# Designing a minibinder against ribosomal protein bS20

How does a small protein hold on to a surface rich in arginine and lysine? Acidic side chains can offer salt bridges, but water competes for every charge, and a flexible basic side chain gives up freedom when it is pinned down. That is the problem posed by the target, bacterial small ribosomal subunit protein bS20.

Target sequence: MANHASAIKRHKQSEKRRERNTSVKSTVRTAVKKVKDAVAAGKADEAKTSLSNAVSELGKAASKGVIHRNNASRKAARLSKLVNEKAK

Starting binder, 94 residues: HLSEEEKEEAEKEAEKKLKKMSKKLKANVNEVIKDIEKKGVSKETKDKLYKTRDDFFDKADKIIDKVKGKPYVELEDELYESVDESDDKLQDLQ

Here is the predicted structure of the unmutated complex.
């Protein structure tokens, strides 16, 4: 009886953690898209502001273990290069 | 307007850049797997980590094979998207 209740509670906590991780990934994806959209639209100032926010969101996601540190660093470096090339 | 020789040289340079990038990304995937394995994983999880690695390595090689058929920028994007998907799968396995 206690084992069944504990399994149900553990499953609900695992589902909640999965939903939070999905939310964090969605936030990162949106932030990255904003940078890319601003670059594509030729909006250099908006691209730089969006880049700062995307780098912050990548760092948070890595600290929470939602994405690997290498993934966060790679995305941040690639976005920075994209913005810098456009800002000529 | 590029000559045939200039076009072939550009393709060779693009292929060289993609191979160098692929080598670095493969090493990054191996680092992720090492980090996960340090935490202790079941044999079943270890097998899934290695399958995910092998799938990425195969996909990366196939992307490089497209160098004559696609612009470099598109292939570069495909490589980065592929490694990111692999990292997400690996992170979800721990």
């Amino acid at each position: 009886m206690a084992n069944h209740a504990s399994a149900i509670k553990r499953h609900k906590q695992s589902e909640k953690r999965r939903e939070r991780n999905t939310s964090v990934k969605s936030t990162v994806r949106t932030a990255v898209k904003k940078v890319k959209d601003a670059v594509a639209a030729g909006k250099a100032d908006e691209a730089k502001t969006s880049l700062s926010n995307a780098v912050s969101e990548l760092g948070k996601a890595a600290s929470k273990g939602v994405i690997h540190r290498n993934n966060a660093s790679r995305k941040a470096a690639r976005l920075s290069k994209l913005v810098n090339e456009k800002a000529k | 307007h590029l000559s045939e020789e200039e076009k072939e040289e550009a393709e060779k340079e693009a292929e060289k850049k993609l191979k160098k990038m692929s080598k670095k990304l493969k090493a990054n995937v191996n680092e992720v797997i090492k980090d996960i394995e340090k935490k202790g994983v079941s044999k079943e999880t270890k097998d899934k980590l290695y399958k995910t690695r092998d799938d990425f390595f195969d996909k990366a090689d196939k992307i490089i094979d497209k160098v004559k058929g696609k612009p470099y920028v598109e292939l570069e994007d495909e490589l980065y998207e592929s490694v990111d998907e692999s990292d997400d799968k690996l992170q979800d396995l721990q």

Every structure and binding outcome here is a prediction, with no affinity measurement behind it.

At the start, binder helix 1 sets E31 against target N70, and V32 and D35 against target H68. In binder helix 3, E76, D77 and Y80 meet target R78, while Y80, V83, D84 and D87 surround target R74. D84 also pairs with target K75, D92 pairs with target K25, and Q91 touches the target's G65–H68 loop.

Each step makes one or more swaps in the parent, the best design so far. Residues belong to the binder unless marked as the target's.

## E31->S, D84->Q and D87->S

What happens when these acids in helices 1 and 3 turn neutral? The variant comes out far behind in the prediction, with no reliable placement on the target. In the parent, E31 hydrogen-bonds to target N70, D84 pairs with target R74 and K75, and D87 also pairs with that arginine. Lost charge is a plausible cause, though no swap can be singled out.

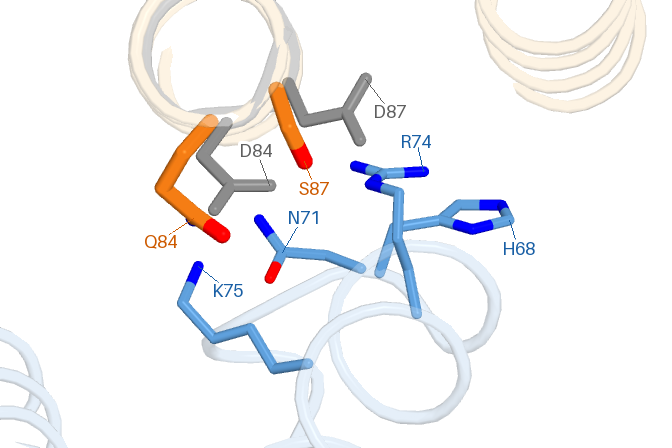
D84->Q and D87->S on the parent's pose near target H68, N71, R74 and K75, with old side chains gray, new ones orange and target residues blue. Only one of the repeated predictions is pictured each time, with dashes for its possible hydrogen bonds; the description keeps to bonds found in a majority of the models.

## D35->S, V83->A and D84->N

Can D35->S in helix 1 go together with V83->A and D84->N in helix 3? The prediction puts this set far behind and settles on no convincing complex. Serine shortens the side chain that hydrogen-bonds to target H68, and alanine trims the one resting on target R74. Asparagine keeps the shape of D84 without the charge that attracts target R74 and K75. Any of these could contribute.

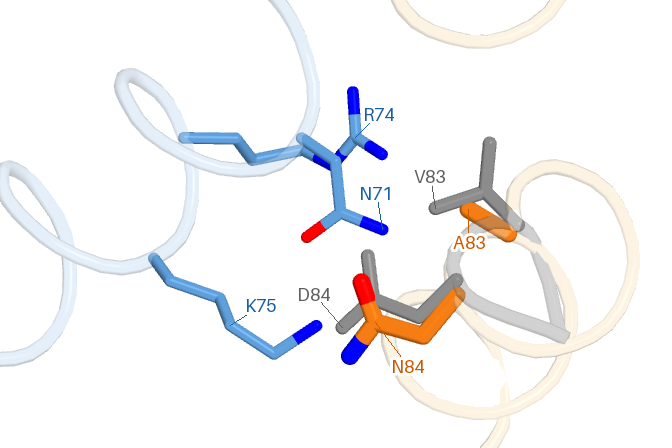
D84->N and V83->A, overlaid on the parent's pose beside target N71, R74 and K75.

## D84->H

How does histidine alone fare at this helix 3 position? It falls far behind, and no dependable pose is predicted. A bulky, mostly neutral ring cannot reproduce the aspartate's salt bridges to target R74 and K75, which suggests that much of the interface relies on them.

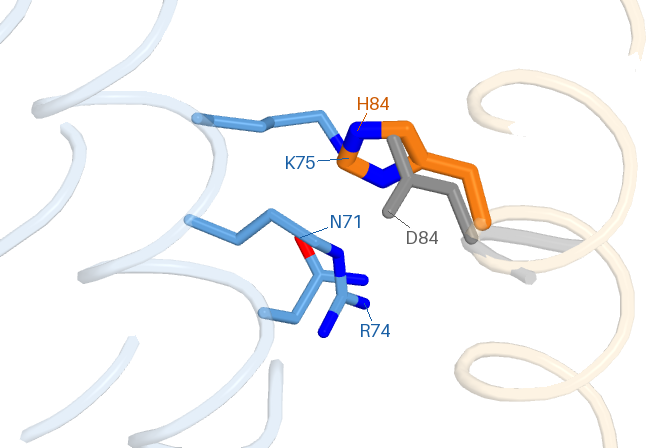
D84->H, overlaid on the parent's pose beside target N71, R74 and K75.

## K46->R

Does exchanging one base for another in helix 2 matter? The two designs come out about level in the prediction. Neither side chain makes lasting contact with the target, and the charge is unchanged. The starting design remains the parent.

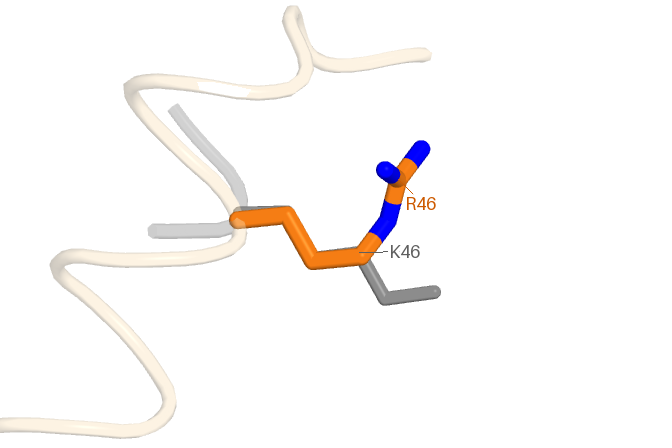
K46->R, with no target residue near enough to draw.

## N28->D, K46->R and Y72->F

What if the same arginine comes with N28->D in helix 1 and Y72->F in helix 3? This combination comes out ahead in the prediction and becomes the parent. N28 only grazes target N70 and R74, whereas D28 forms a salt bridge with the arginine. D84 and D87 also gain hydrogen bonds to target N71.

Positions 46 and 72 stay out of contact. The added charge is the likeliest explanation, but it is not separated from Y72->F.

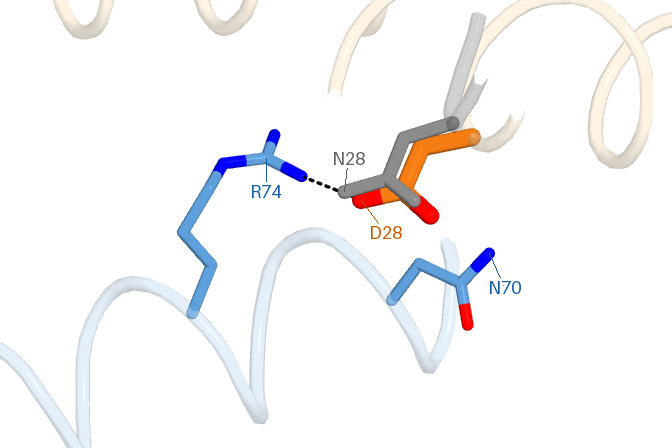
N28->D beside target N70 and R74.

## D28->Q, D35->W and D84->S

Can glutamine and tryptophan in helix 1, with serine in helix 3, stand in for aspartates? The variant lands far behind, without a credible predicted pose. In the parent, D28 pairs with target R74, D35 engages target H68 and now R69, and D84 holds target N71, R74 and K75. None of the replacements can form a salt bridge, so both helices probably lose anchoring.

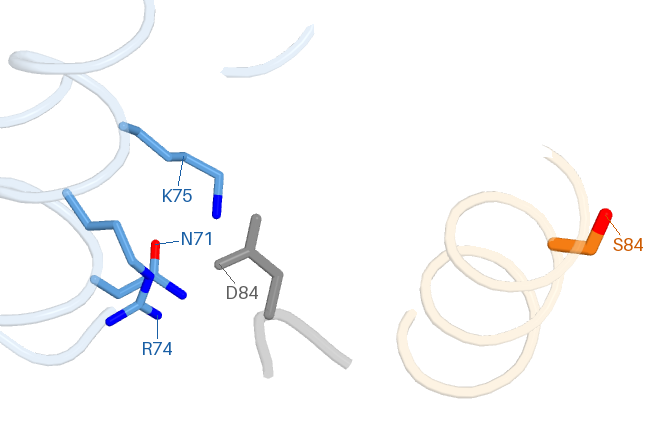
D84->S, overlaid on the parent's pose beside target N71, R74 and K75.

## E76->W, D77->Q and D84->E

How does helix 3 take a tryptophan, a glutamine and a longer acid? It comes out far behind in the prediction, which cannot place the binder with confidence. E76 has no stable contact in this parent, but D77 pairs with target R78. Glutamate keeps the charge at 84 yet may overreach target N71, R74 and K75. The companion swaps leave that inference uncertain.

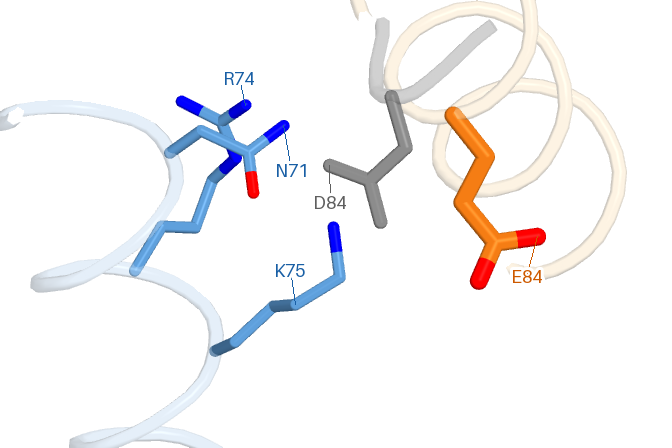
D84->E, overlaid on the parent's pose beside target N71, R74 and K75.

## T52->V

What does replacing a hydroxyl with a methyl do in helix 2? The prediction barely moves, and the parent stays. Neither residue holds the target. The hydrogen bond from D84 to target N71 drops out at no evident cost, so it may be secondary to that aspartate's salt bridges.

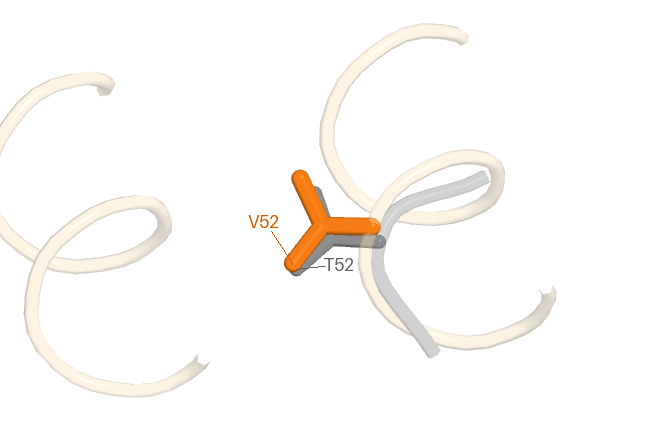
T52->V, with no target residue near enough to draw.

## E31->L and D87->N

Will leucine in helix 1 and asparagine in helix 3 serve in place of acids? The pair comes out behind, in a different predicted pose. E31 pairs with target R69 and hydrogen-bonds to target N70, while D87 engages target N71 and R74. Neither replacement keeps a regular contact. These charges seem to help position the binder, though their shares are unresolved.

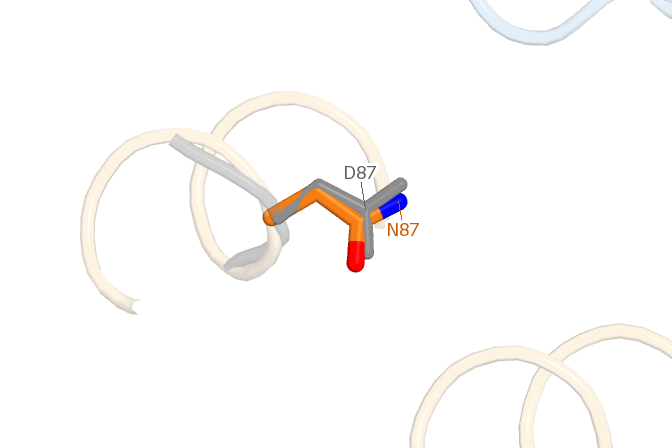
D87->N, with the parent laid onto the new pose and no target residue near enough to draw.

## L2->M and V32->H

What comes of methionine in the N-terminal loop and histidine in helix 1? The prediction puts them ahead, and both pass into the parent. Position 2 is out of contact before and after. H32 lies against target H68, as the valine does. Ring against ring may fit better, but the contacts do not explain the gain or assign it to either swap.

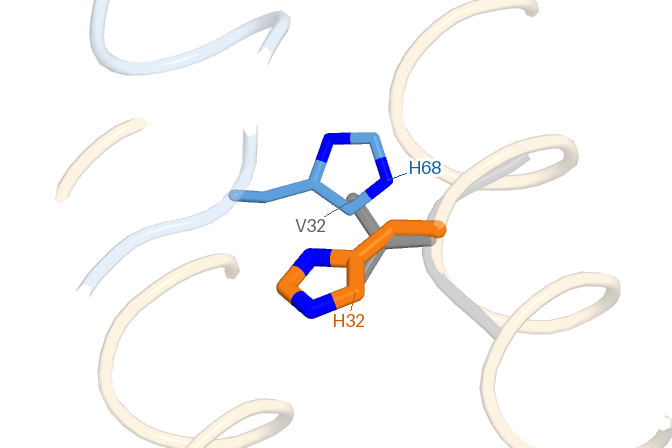
V32->H beside target H68.

## E31->Q

Is an amide of the same length enough at this helix 1 position? The variant falls behind in the prediction and shifts its pose. Glutamine can still hydrogen-bond, yet it keeps neither the glutamate's link to target N70 nor its pairing with target R69. This isolated swap points to the charge itself.

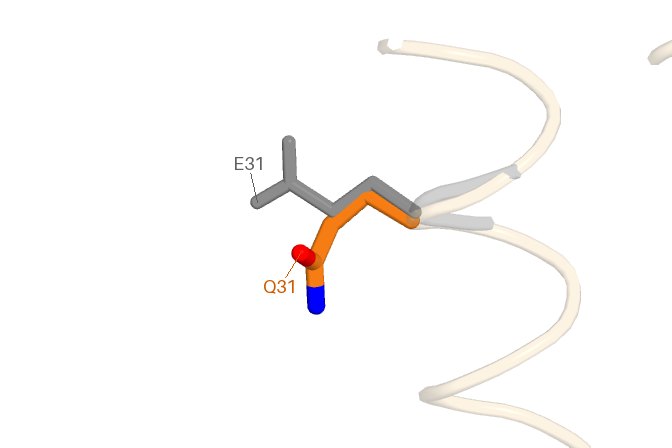
E31->Q, with the parent laid onto the new pose and no target residue near enough to draw.

## H32->N, D77->N and Q91->H

How do H32->N in helix 1 and D77->N and Q91->H in helix 3 work together? They come out roughly even with the parent, which is kept. N32 still rests on target H68, and N77 trades a salt bridge to target R78 for a hydrogen bond. H91 gives up the target's G65 backbone and I67, stays against target V66 and hydrogen-bonds to target N21.

Elsewhere, L25 settles against target R74 and D87 stops packing on target N71. These positions look tolerant, although gains and losses could be cancelling.

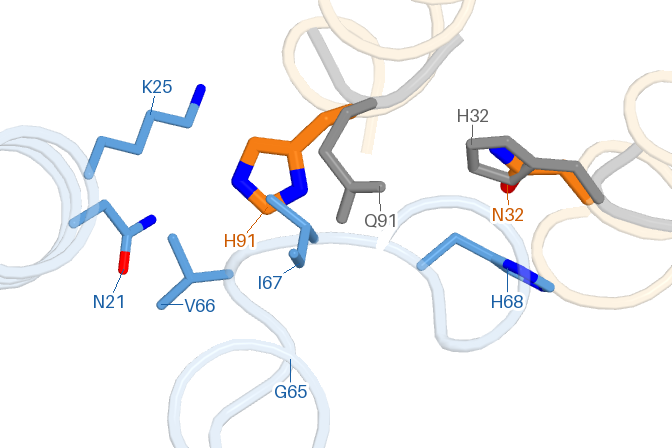
Q91->H and H32->N among target N21, K25 and G65–H68.

## E31->D and D35->K

What if one helix 1 acid is shortened and another becomes a base? The design comes out behind, with an altered predicted pose. Neither new residue holds the target, so the links to target H68, R69 and N70 from these positions vanish. Aspartate may fall short and lysine may be repelled by the arginine, but the step cannot separate these effects.

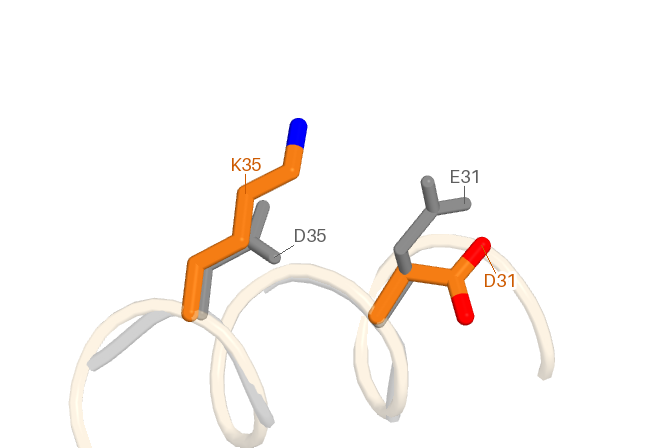
E31->D and D35->K, with the parent laid onto the new pose and no target residue near enough to draw.

## D84->P

Can helix 3 accommodate a proline here? The prediction leaves it far behind, with no trustworthy complex. Proline has no charge for target R74 and K75 and tends to distort helices. Since histidine fares as poorly, the missing aspartate may be explanation enough.

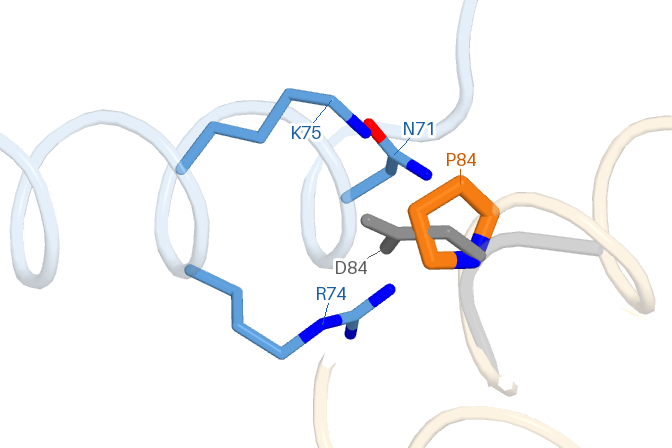
D84->P, overlaid on the parent's pose beside target N71, R74 and K75.

## Y80->D and Q91->L

Does helix 3 benefit from an extra acid and a leucine? The variant comes out behind in the prediction. Y80 lies along target R74 and R78, while D80 forms salt bridges with these and target K75. L91 still touches target I67 but loses target V66 and the hydrogen bond to the target's G65 backbone.

E76 and D88 pick up target R78 and K25, respectively, but D28 and V83 let go of target R74, and D87 no longer packs on target N71. New salt bridges apparently need not repay lost packing and displaced contacts.

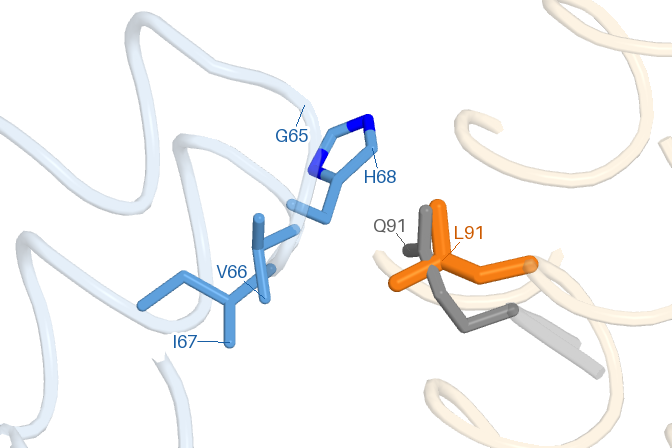
Q91->L beside target G65, V66, I67 and H68.

## D84->Q

What does glutamine do at this helix 3 position on its own? It ends up far behind in the prediction. The binder adopts another pose, in which Q84 hydrogen-bonds to the backbone of target G65, V66 and H68 and packs against target V66 and I67. These contacts seem a poor substitute for the aspartate's pairing with target R74 and K75.

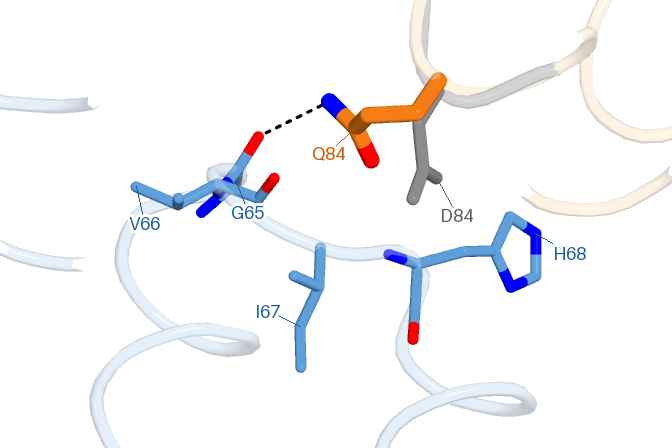
D84->Q beside target G65–H68, with the parent laid onto the new pose.

## Y80->T and D84->R

How does helix 3 fare with threonine and arginine? Far behind is where the prediction places it. T80 touches and hydrogen-bonds to target R78 but loses the tyrosine's contact with target R74, which L25 now meets. R84 merely brushes target N71 and K75. Putting a positive charge among basic residues is probably costly, though the lost ring may also count.

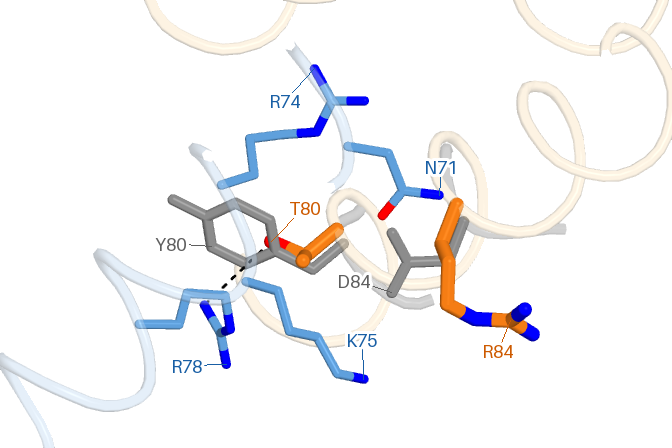
Y80->T and D84->R beside target N71, R74, K75 and R78.

## D28->E and V83->D

What about a longer acid in helix 1 and a new one in helix 3? Together they come out far behind, and no reliable pose is predicted. In the parent, D28 touches target N70 and pairs with target R74, against which V83 packs. The swaps may spoil that fit or crowd negative charges near D84 and D87.

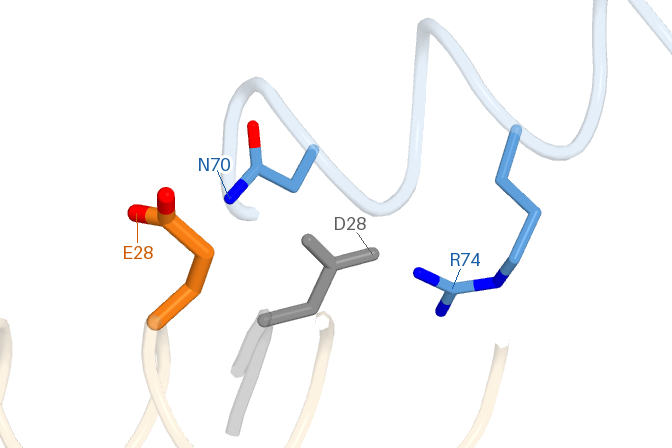
D28->E, overlaid on the parent's pose beside target N70 and R74.

## M21->L

Does exchanging these hydrophobic residues in helix 1 make a difference? Leucine comes out ahead in the prediction and is carried forward. Neither residue has a persistent target contact, so the interface does not explain the gain. Leucine might steady the binder's own helices, but that is conjecture.

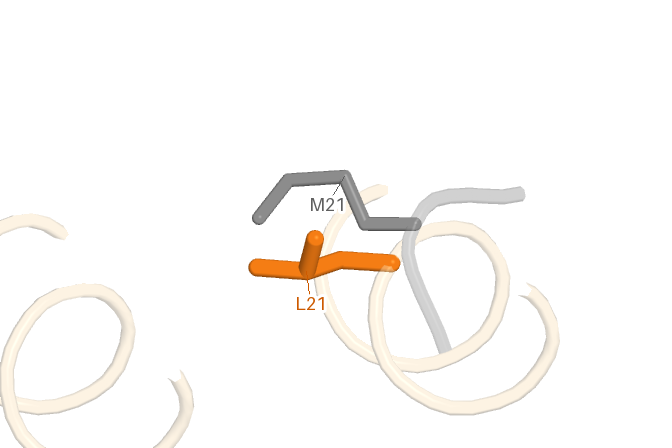
M21->L, with no target residue near enough to draw.

## What the predictions favor against bS20

The best design carries L2->M, M21->L, N28->D, V32->H, K46->R and Y72->F. It comes out far ahead of the start in the prediction, with a confidently modelled interface.

Final sequence: HMSEEEKEEAEKEAEKKLKKLSKKLKADVNEHIKDIEKKGVSKETRDKLYKTRDDFFDKADKIIDKVKGKPFVELEDELYESVDESDDKLQDLQ

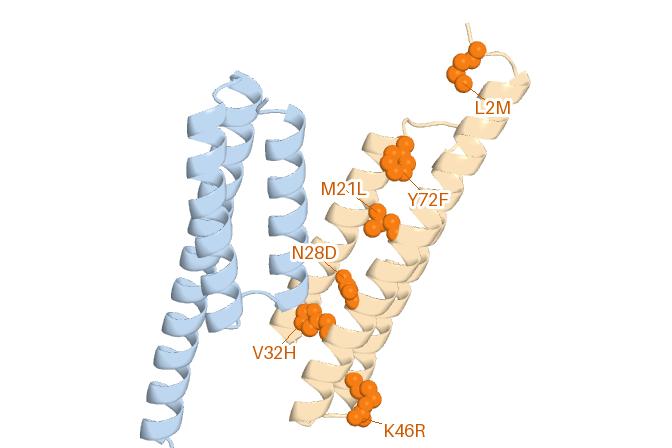
The final complex, with the target pale blue, the binder pale orange and side chains that differ from the start as orange spheres.

The predictions favor well-placed acids facing the target's basic helix. The clearest case is D84, which meets target N71, R74 and K75. Every variant that replaces it falls far behind, including histidine, proline and glutamine alone. E31 likewise appears to need its charge for target R69. D28 and D87 at target R74, and D35 at target H68 and R69, complete the acidic set, though their evidence comes from combined swaps.

Among these charges, the favored design keeps aromatic Y80 along target R74 and R78, and nonpolar V83 against that same R74. The edges look more flexible, accepting histidine or asparagine at 32, aspartate or asparagine at 77, and glutamine or histidine at 91, at least in the combination tried.

The predictions argue against neutralizing or reversing the central acids, and suggest caution in changing their length. They also discourage trading packing residues for extra negative charge: on this basic surface, where an acid sits appears to matter more than how many the binder carries.